Biochemist: The target is a DUF3969 domain-containing protein from Bacillaceae: MDQLLLNATSKEELEKILLLNVVGLIEGINENSITIEEAEKVLFSPYIMKLVDSMGISKEVLEVIHLGTELEDVESLIPEKLPESLIEIKEKSINLLEKRKEHKFQDKVIKKY

The starting binder is a nanobody: QWQLVESGGGLVQAGGSLRLSCTASGFTLSDYSTGWYRQTAGNEREWVAFIMLLGRTFYADSVKGRFTISRDNAKNTVYLQMNSLKPEDTAVYYCAAGGKSFHIHSWGQGTPVTVSS

This is the structural model for those sequences.
């Protein structure tokens, strides 16, 4: 099977790709179209946090991903706070995307690997 | 062996304050989300306050603004500062730890709190 690569050519492009994925996952969870467990395999895991931290992304973007990794505990221990947590992550992510509005993607992001 | 030991409960007048402590042995509290539940006679345990791995806190609406959860990682201890206590806060308070593998919480034996009117 052919593979696809999400290619970022700068720190800012990487951050925007991460934030767009956060928003998509949050909406998927909110609509019951993806589980928190599936979202962990995509983005919300300690593995991803270590990876993106090593690439030097901003603390603000790392914090948003970290909040995503807490969703599993929120759902299992204090489930009535899950809607509030989903809203918080989405609002923070949108705000961070707005701050990066001036930085445009220069080319196609998806490439054949 | 995992253990959680609660302390600090007692009898207090309405409007008073208490500070509960929960000390862990056999494991590191900061590796888990940790918090407090309470149980009144004839009712299910209800969560009161939680502190997440990196320090974000949550409070039940009934205690928000009056109770504060905190953690001292050097002492492997979590605290619940309870201010402006009401008779409705009368319960047995349990410390619990749960986390990222969805494993069942370690529970302490509880510390009773009685708030007299």
């Amino acid at each position: 099977m052919d593979q696809l690569l999400l290619n970022a050519t700068s720190k800012e492009e990487l951050e925007k790709i991460l934030l767009l994925n956060v928003v998509g996952l949050i909406e998927g969870i909110n609509e019951n179209s993806i589980t928190i467990e599936e979202a962990e395999k995509v983005l919300f895991s300690p593995y991803i946090m270590k990876l993106v931290d090593s690439m030097g992304i901003s603390k603000e973007v790392l914090e948003v991903i970290h909040l995503g990794t807490e969703l599993e505990d929120v759902e299992s221990l204090i489930p009535e706070k899950l809607p509030e947590s989903l809203i918080e992550i989405k609002e923070k992510s949108i705000n961070l995307l707005e701050k990066r509005k001036e930085h445009k993607f220069q080319d196609k992001v998806i490439k054949k690997y | 062996q995992w253990q959680l030991v609660e302390s600090g409960g007692g009898l207090v007048q309405a409007g008073g304050s208490l500070r509960l402590s929960c000390t862990a042995s056999g494991f590191t509290l900061s590796d888990y989300s940790t918090g407090w539940y309470r149980q009144t006679a004839g009712n299910e345990r209800e969560w009161v306050a939680f502190i997440m791995l990196l320090g974000r806190t949550f409070y039940a609406d009934s205690v928000k603004g009056r109770f504060t959860i905190s953690r001292d990682n050097a002492k492997n201890t979590v605290y619940l500062q309870m201010n402006s206590l009401k008779p409705e806060d009368t319960a047995v308070y349990y410390c619990a730890a749960g986390g990222k593998s969805f494993h069942i919480h370690s529970w302490g034996q509880g510390t009773p709190v009685t708030v007299s009117s």

How does it sit on the target?

Structural biologist: All structures and outcomes here come from computation, not from experiment. Numbering is sequential along each chain, with no antibody scheme.

The nanobody lies against a mostly helical, acidic surface. Its F50, M52 and F58, in CDR2, cover a hydrophobic patch of target V74, L77 and I78. Nearby, binder L54 rests on target H66, and R56 forms salt bridges with target E70 and E88. S33 in CDR1 hydrogen-bonds to target D73. From the framework, W47 bonds to target E80 and D61 pairs with target K81.

Biochemist: What does R56→S/F102→Y do to the nanobody?

Structural biologist: Predicted affinity falls. Serine cannot reproduce the salt bridges of R56 with target E70 and E88, while F102 in CDR3 has no stable contact to lose. The missing charge is a plausible cause, but the mutant cannot be placed reliably.

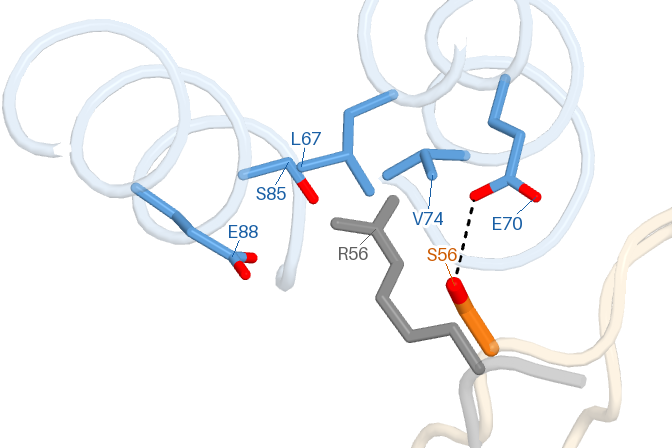
R56→S beside target L67, E70 and E88, with the old side chain gray, the new one orange and target residues blue. The close-ups each come from a single predicted structure, whose polar contacts are dashed; the text counts only contacts that most of the models share.

Biochemist: And L54→G/R56→N, both in CDR2?

Structural biologist: That mutant is far less likely to bind, by the model. Glycine removes the side chain lying on target H66, and asparagine removes the charge facing target E70 and E88. Either loss could matter, though the new pose is uncertain.

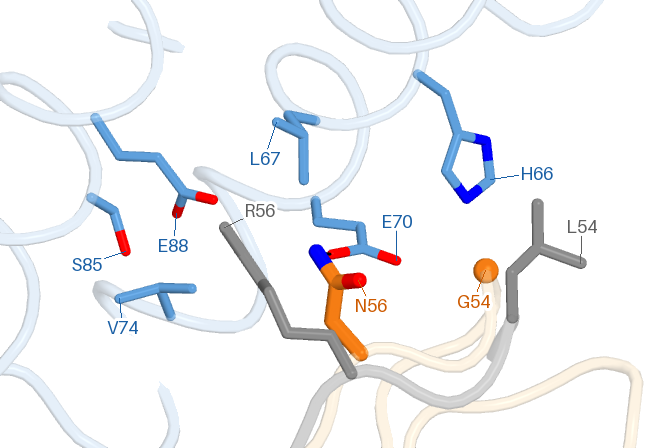
L54→G/R56→N near target H66, L67, E70 and E88.

Biochemist: What about G98→M/K100→L in CDR3?

Structural biologist: Predicted affinity falls sharply. G98 only grazes target D73 and L77, as K100 does target E72 and D73. With such faint contacts beforehand and no dependable pose afterward, the size of the drop is unexplained.

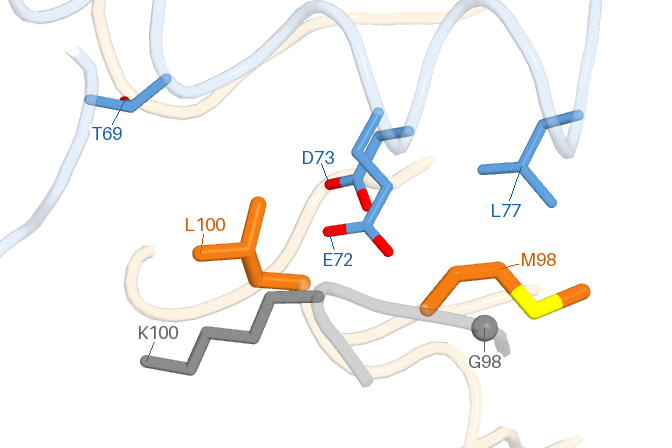
G98→M/K100→L near target T69, E72, D73 and L77.

Biochemist: How does M52→N/G99→N fare?

Structural biologist: It is predicted to destabilize the complex greatly. M52 lies against target E70, V74 and I78, whereas G99 just brushes target D73. A short polar amide probably suits that hydrophobic patch poorly, but the mutant's own contacts are uncertain.

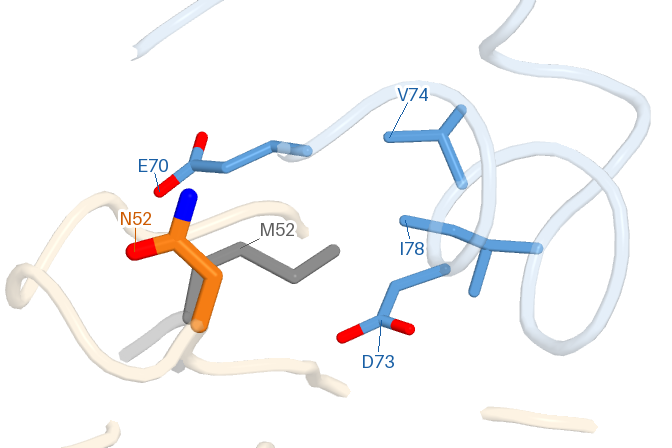
M52→N, laid onto the earlier design's pose, with target E70, D73, V74 and I78.

Biochemist: What happens with M52→F/L54→S/G98→Y?

Structural biologist: Predicted affinity rises, and this becomes the working design. F52 keeps the methionine's contacts and extends to target D73. S54 still touches target H66 and adds backbone and side-chain hydrogen bonds to target E70, while Y98 settles against target L77.

Elsewhere, binder R56 bonds to target S85 and the Y59 backbone to target K81, though S33 loses its bond to target D73. Fuller packing and a hydroxyl beside a carboxylate both look helpful, but their shares cannot be separated.

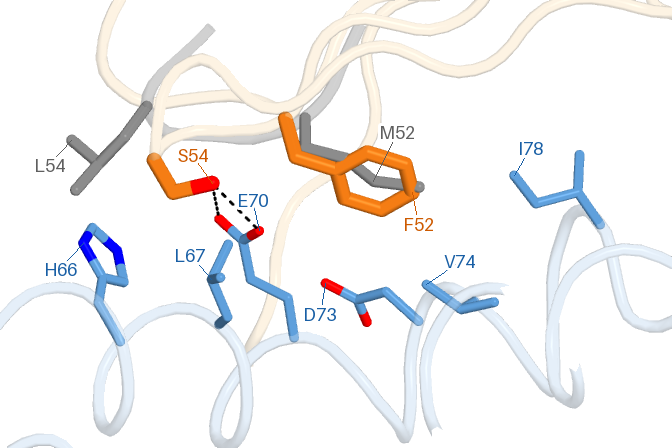
M52→F/L54→S against target H66, E70, D73, V74 and I78.

Biochemist: From there, what does F52→H/S54→Q do?

Structural biologist: The model makes binding much less likely. H52 hydrogen-bonds to target D73 but gives up the phenylalanine's contact with target V74 and I78. Q54 stays on target H66 without the serine's bonds to E70, and binder W47 and L53 also lose hydrogen bonds. The new polar contact apparently cannot repay those losses.

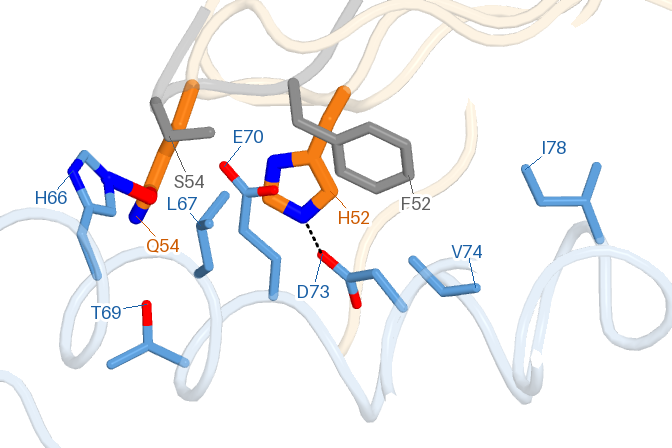
F52→H/S54→Q with target H66, E70, D73, V74 and I78.

Biochemist: And F58→Y/K100→S?

Structural biologist: This pair is predicted to stabilize the complex, and both changes are kept. Y58 preserves the ring's packing on target V74, I78 and K81, reaches E84 and hydrogen-bonds to S85. Binder R56 trades its own bond to target S85 for a salt bridge with E84. S100 loses the lysine's bond to the backbone of target T69, so the tyrosine seems the likelier contributor, though it is not isolated.

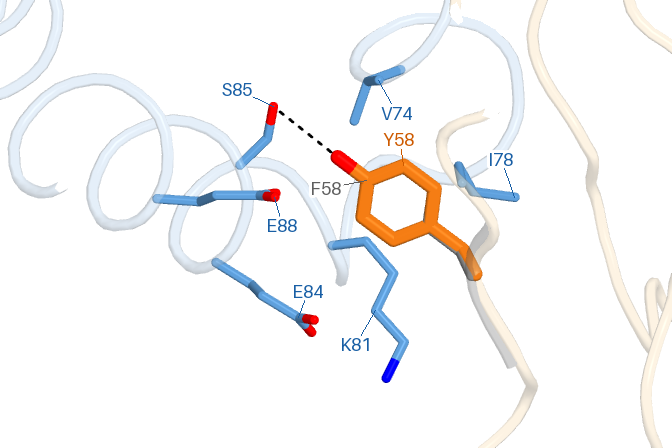
F58→Y among target V74, I78, K81, E84 and S85.

Biochemist: What comes of L53→P/S101→H?

Structural biologist: Predicted affinity rises, so both join the working design. The L53 backbone bonds to target E70, whereas P53 only skims target H66 and E70. H101 brushes target E72, where serine has no lasting contact, and binder S33 regains its bond to target D73. Proline may stiffen CDR2 in a useful shape, but the contacts alone hardly explain the gain.

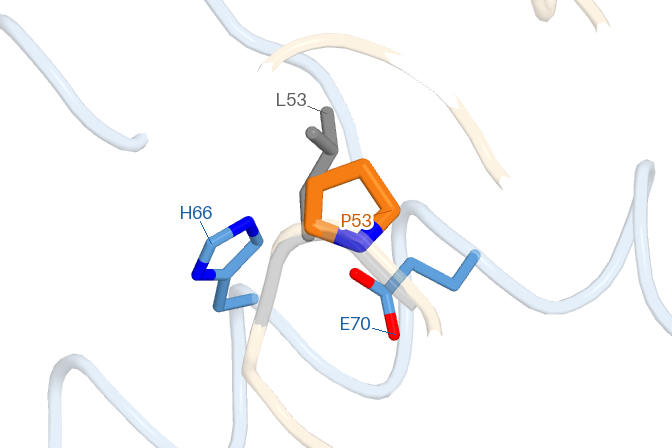
L53→P beside target H66 and E70.

Biochemist: How about S33→N/S54→A?

Structural biologist: By the model, it is less likely to bind. N33 keeps the hydrogen bond to target D73 and adds packing there and on L77. A54 retains the backbone bond to target E70 but has no hydroxyl to offer it, and binder Y58 slips off target E84. That missing hydroxyl is a reasonable suspect.

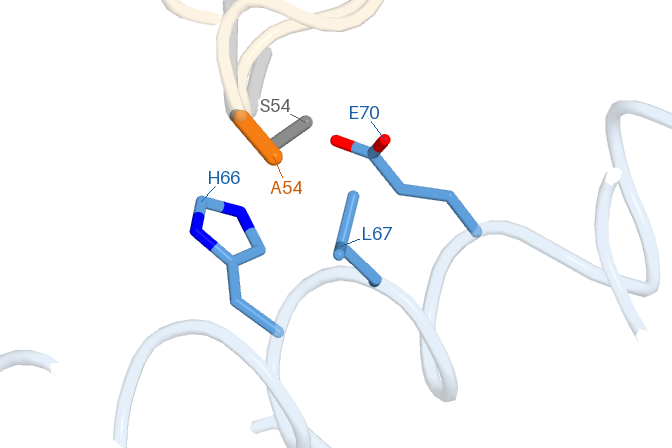
S54→A beside target H66, L67 and E70.

Biochemist: What does T34→S/Y58→F give?

Structural biologist: A fall in predicted affinity. Binder position 34 has no steady contact either way. F58 still covers target V74, I78 and K81, but loses E84 and the bond to S85. Binder R56 leaves target E84 for E70, S85 and the L67 backbone. This suggests that the tyrosine hydroxyl helps organize the neighboring polar contacts.

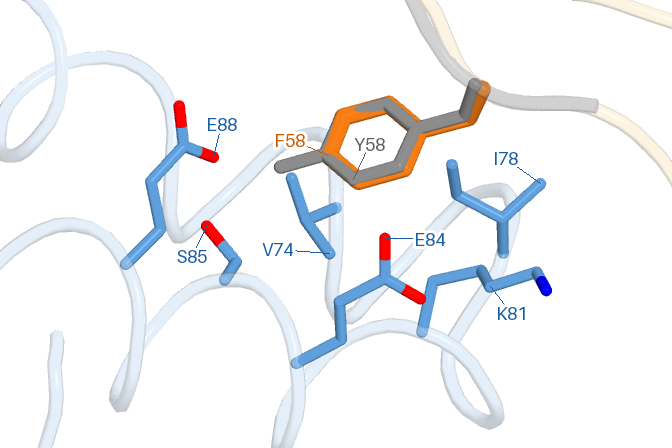
Y58→F with target V74, I78, K81, E84 and S85.

Biochemist: And S54→G/S100→N?

Structural biologist: It is predicted to destabilize the complex severely. G54 keeps only the backbone bond to target E70, losing the hydroxyl bond and the contact with target H66. N100, like the serine, merely skims the surface. Binder R56 and Y58 lose target E84, and Y59 loses its bond to target K81, perhaps because glycine loosens the whole loop.

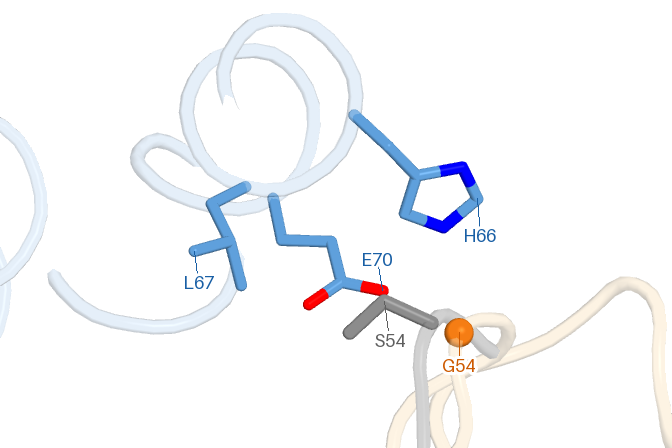
S54→G near target H66, L67 and E70.

Biochemist: What is the result of F52→S/P53→K/S100→K?

Structural biologist: Predicted affinity drops steeply. The F52 ring spanning target E70, D73, V74 and I78 is gone, while P53 and S100 have only glancing contacts to lose. No trustworthy pose emerges, but adding lysines near an acidic surface does not appear to make up for the ring.

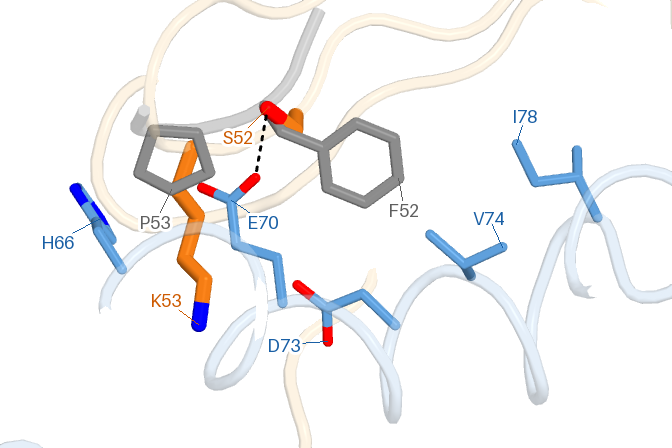
F52→S/P53→K with target H66, E70, D73, V74 and I78.

Biochemist: What about R56→N/Y58→K/H101→K?

Structural biologist: Predicted affinity is essentially unchanged, and the working design stays as it is. N56 still touches target L67 but loses the arginine's salt bridges to E84 and E88. K58 takes over those bridges, while keeping only target I78 from the tyrosine's packing. Binder K64 also pairs with target E84, and K101 loses the histidine's light touch on target E72. The acidic patch seems to accept positive charge from more than one position.

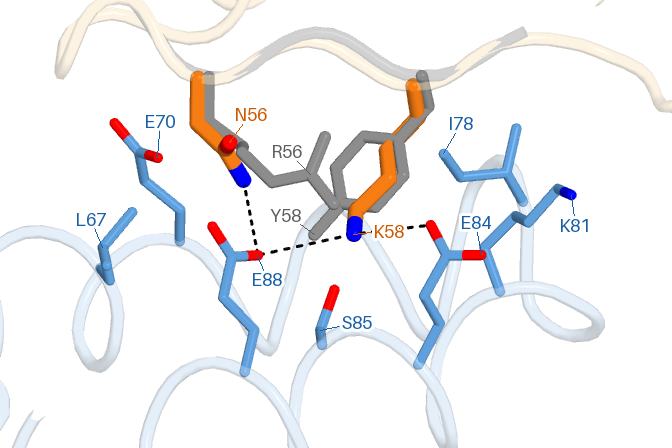
R56→N/Y58→K facing target L67, I78, E84 and E88.

Biochemist: How does P53→S/Y58→F do?

Structural biologist: Binding becomes less likely in the model. Unlike proline, S53 hydrogen-bonds to target H66 and, through its backbone, to E70. However, F58 loses target E84 and S85, and binder R56 swaps its bridge with target E84 for a bond to S85. Both mutants that remove just the hydroxyl at 58 lose ground, which points to its value, although each carries another change.

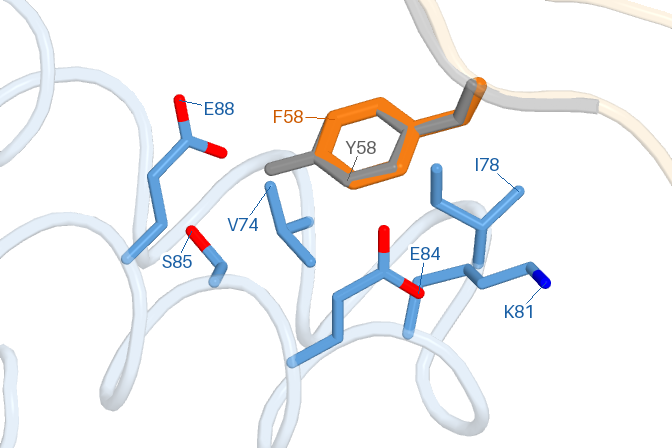
Y58→F beside target I78, K81, E84, S85 and E88.

Biochemist: And R56→Y/Y98→M?

Structural biologist: That is predicted to destabilize the complex. Y56 lies on target L67 and E88 as arginine does, but cannot form the salt bridges to E84 and E88. M98 keeps the tyrosine's contact with target L77. The likeliest cost is the charge, which nothing replaces here.

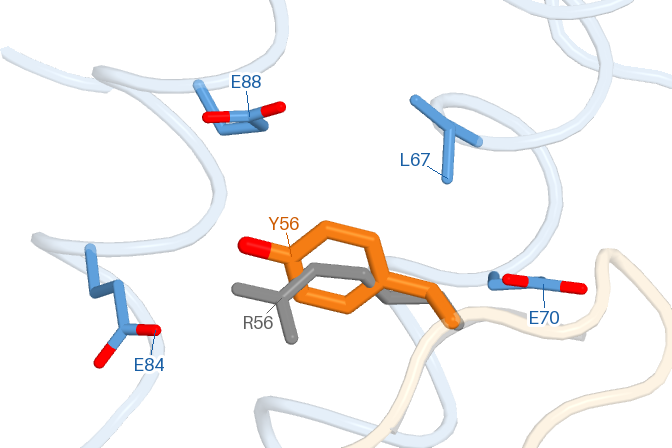
R56→Y near target L67, E70, E84 and E88.

Biochemist: What follows from F52→S/H101→Y?

Structural biologist: Predicted affinity falls a long way. S52 hydrogen-bonds to target E70 but no longer covers D73, V74 or I78, and binder R56 and Y58 lose target E84. Where histidine grazes target E72, Y101 reaches target P46 and the F44 backbone, and binder S100 gains a backbone bond to target D73. These additions seem worth less than covering the hydrophobic patch.

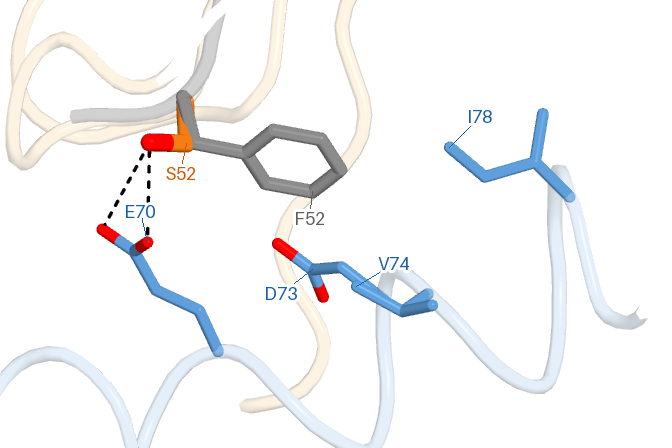
F52→S against target E70, D73, V74 and I78.

Biochemist: What does P53→R/Y98→F do?

Structural biologist: The mutant is less likely to bind, by the model. R53 replaces the proline's light contacts with a backbone bond to target E70, but forms no salt bridge. F98 rests on target L77 as tyrosine does, and binder S33 loses its bond to target D73. Losing that bond or the proline's rigidity could matter, but the contacts do not settle it.

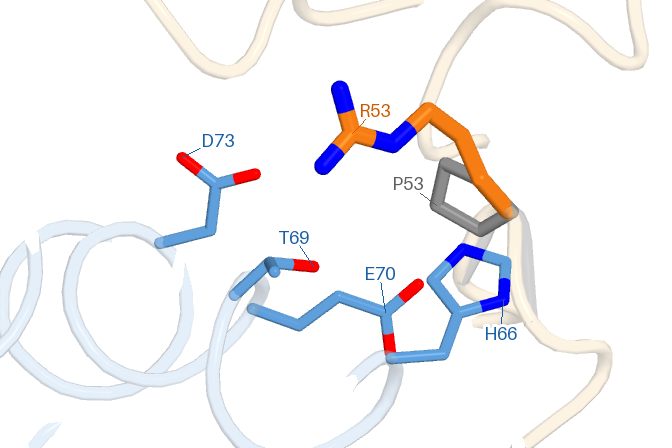
P53→R near target H66, T69, E70 and D73.

Biochemist: Which design comes out best overall?

Structural biologist: The one carrying M52→F/L53→P/L54→S/F58→Y/G98→Y/K100→S/S101→H. Its predicted affinity is far above that of the start, and its interface is modelled with confidence: QWQLVESGGGLVQAGGSLRLSCTASGFTLSDYSTGWYRQTAGNEREWVAFIFPSGRTYYADSVKGRFTISRDNAKNTVYLQMNSLKPEDTAVYYCAAYGSHFHIHSWGQGTPVTVSS

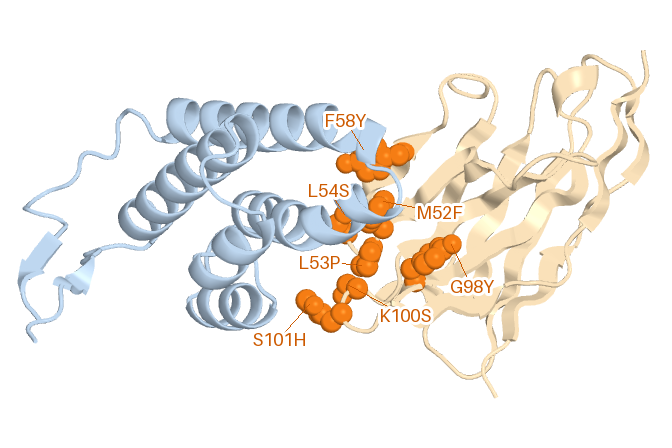
The final complex, with the target pale blue, the binder pale orange and side chains that differ from the start as orange spheres.

Biochemist: So what does this target want from a binder?

Structural biologist: The predictions favor an aromatic core with polar partners around it, mostly from CDR2. Binder W47, F50, F52, Y58 and Y98 together cover target V74, L77 and I78. At the rim, they favor serine at 54 for target E70, a tyrosine hydroxyl at 58 for target S85, and positive charge facing target E84 and E88, from R56 or possibly a lysine at 58. Binder S33 bonds to target D73, and Y59 and D61 hold target K81. Proline at 53 may contribute shape more than contact.

They disfavor small or polar residues at binder position 52, glycine, alanine or glutamine at 54, and removing the charge at 56 without replacing it nearby. Extra hydrogen bonds do not appear to compensate for uncovering the hydrophobic patch. Because the changes come in groups, each single-position preference remains an inference.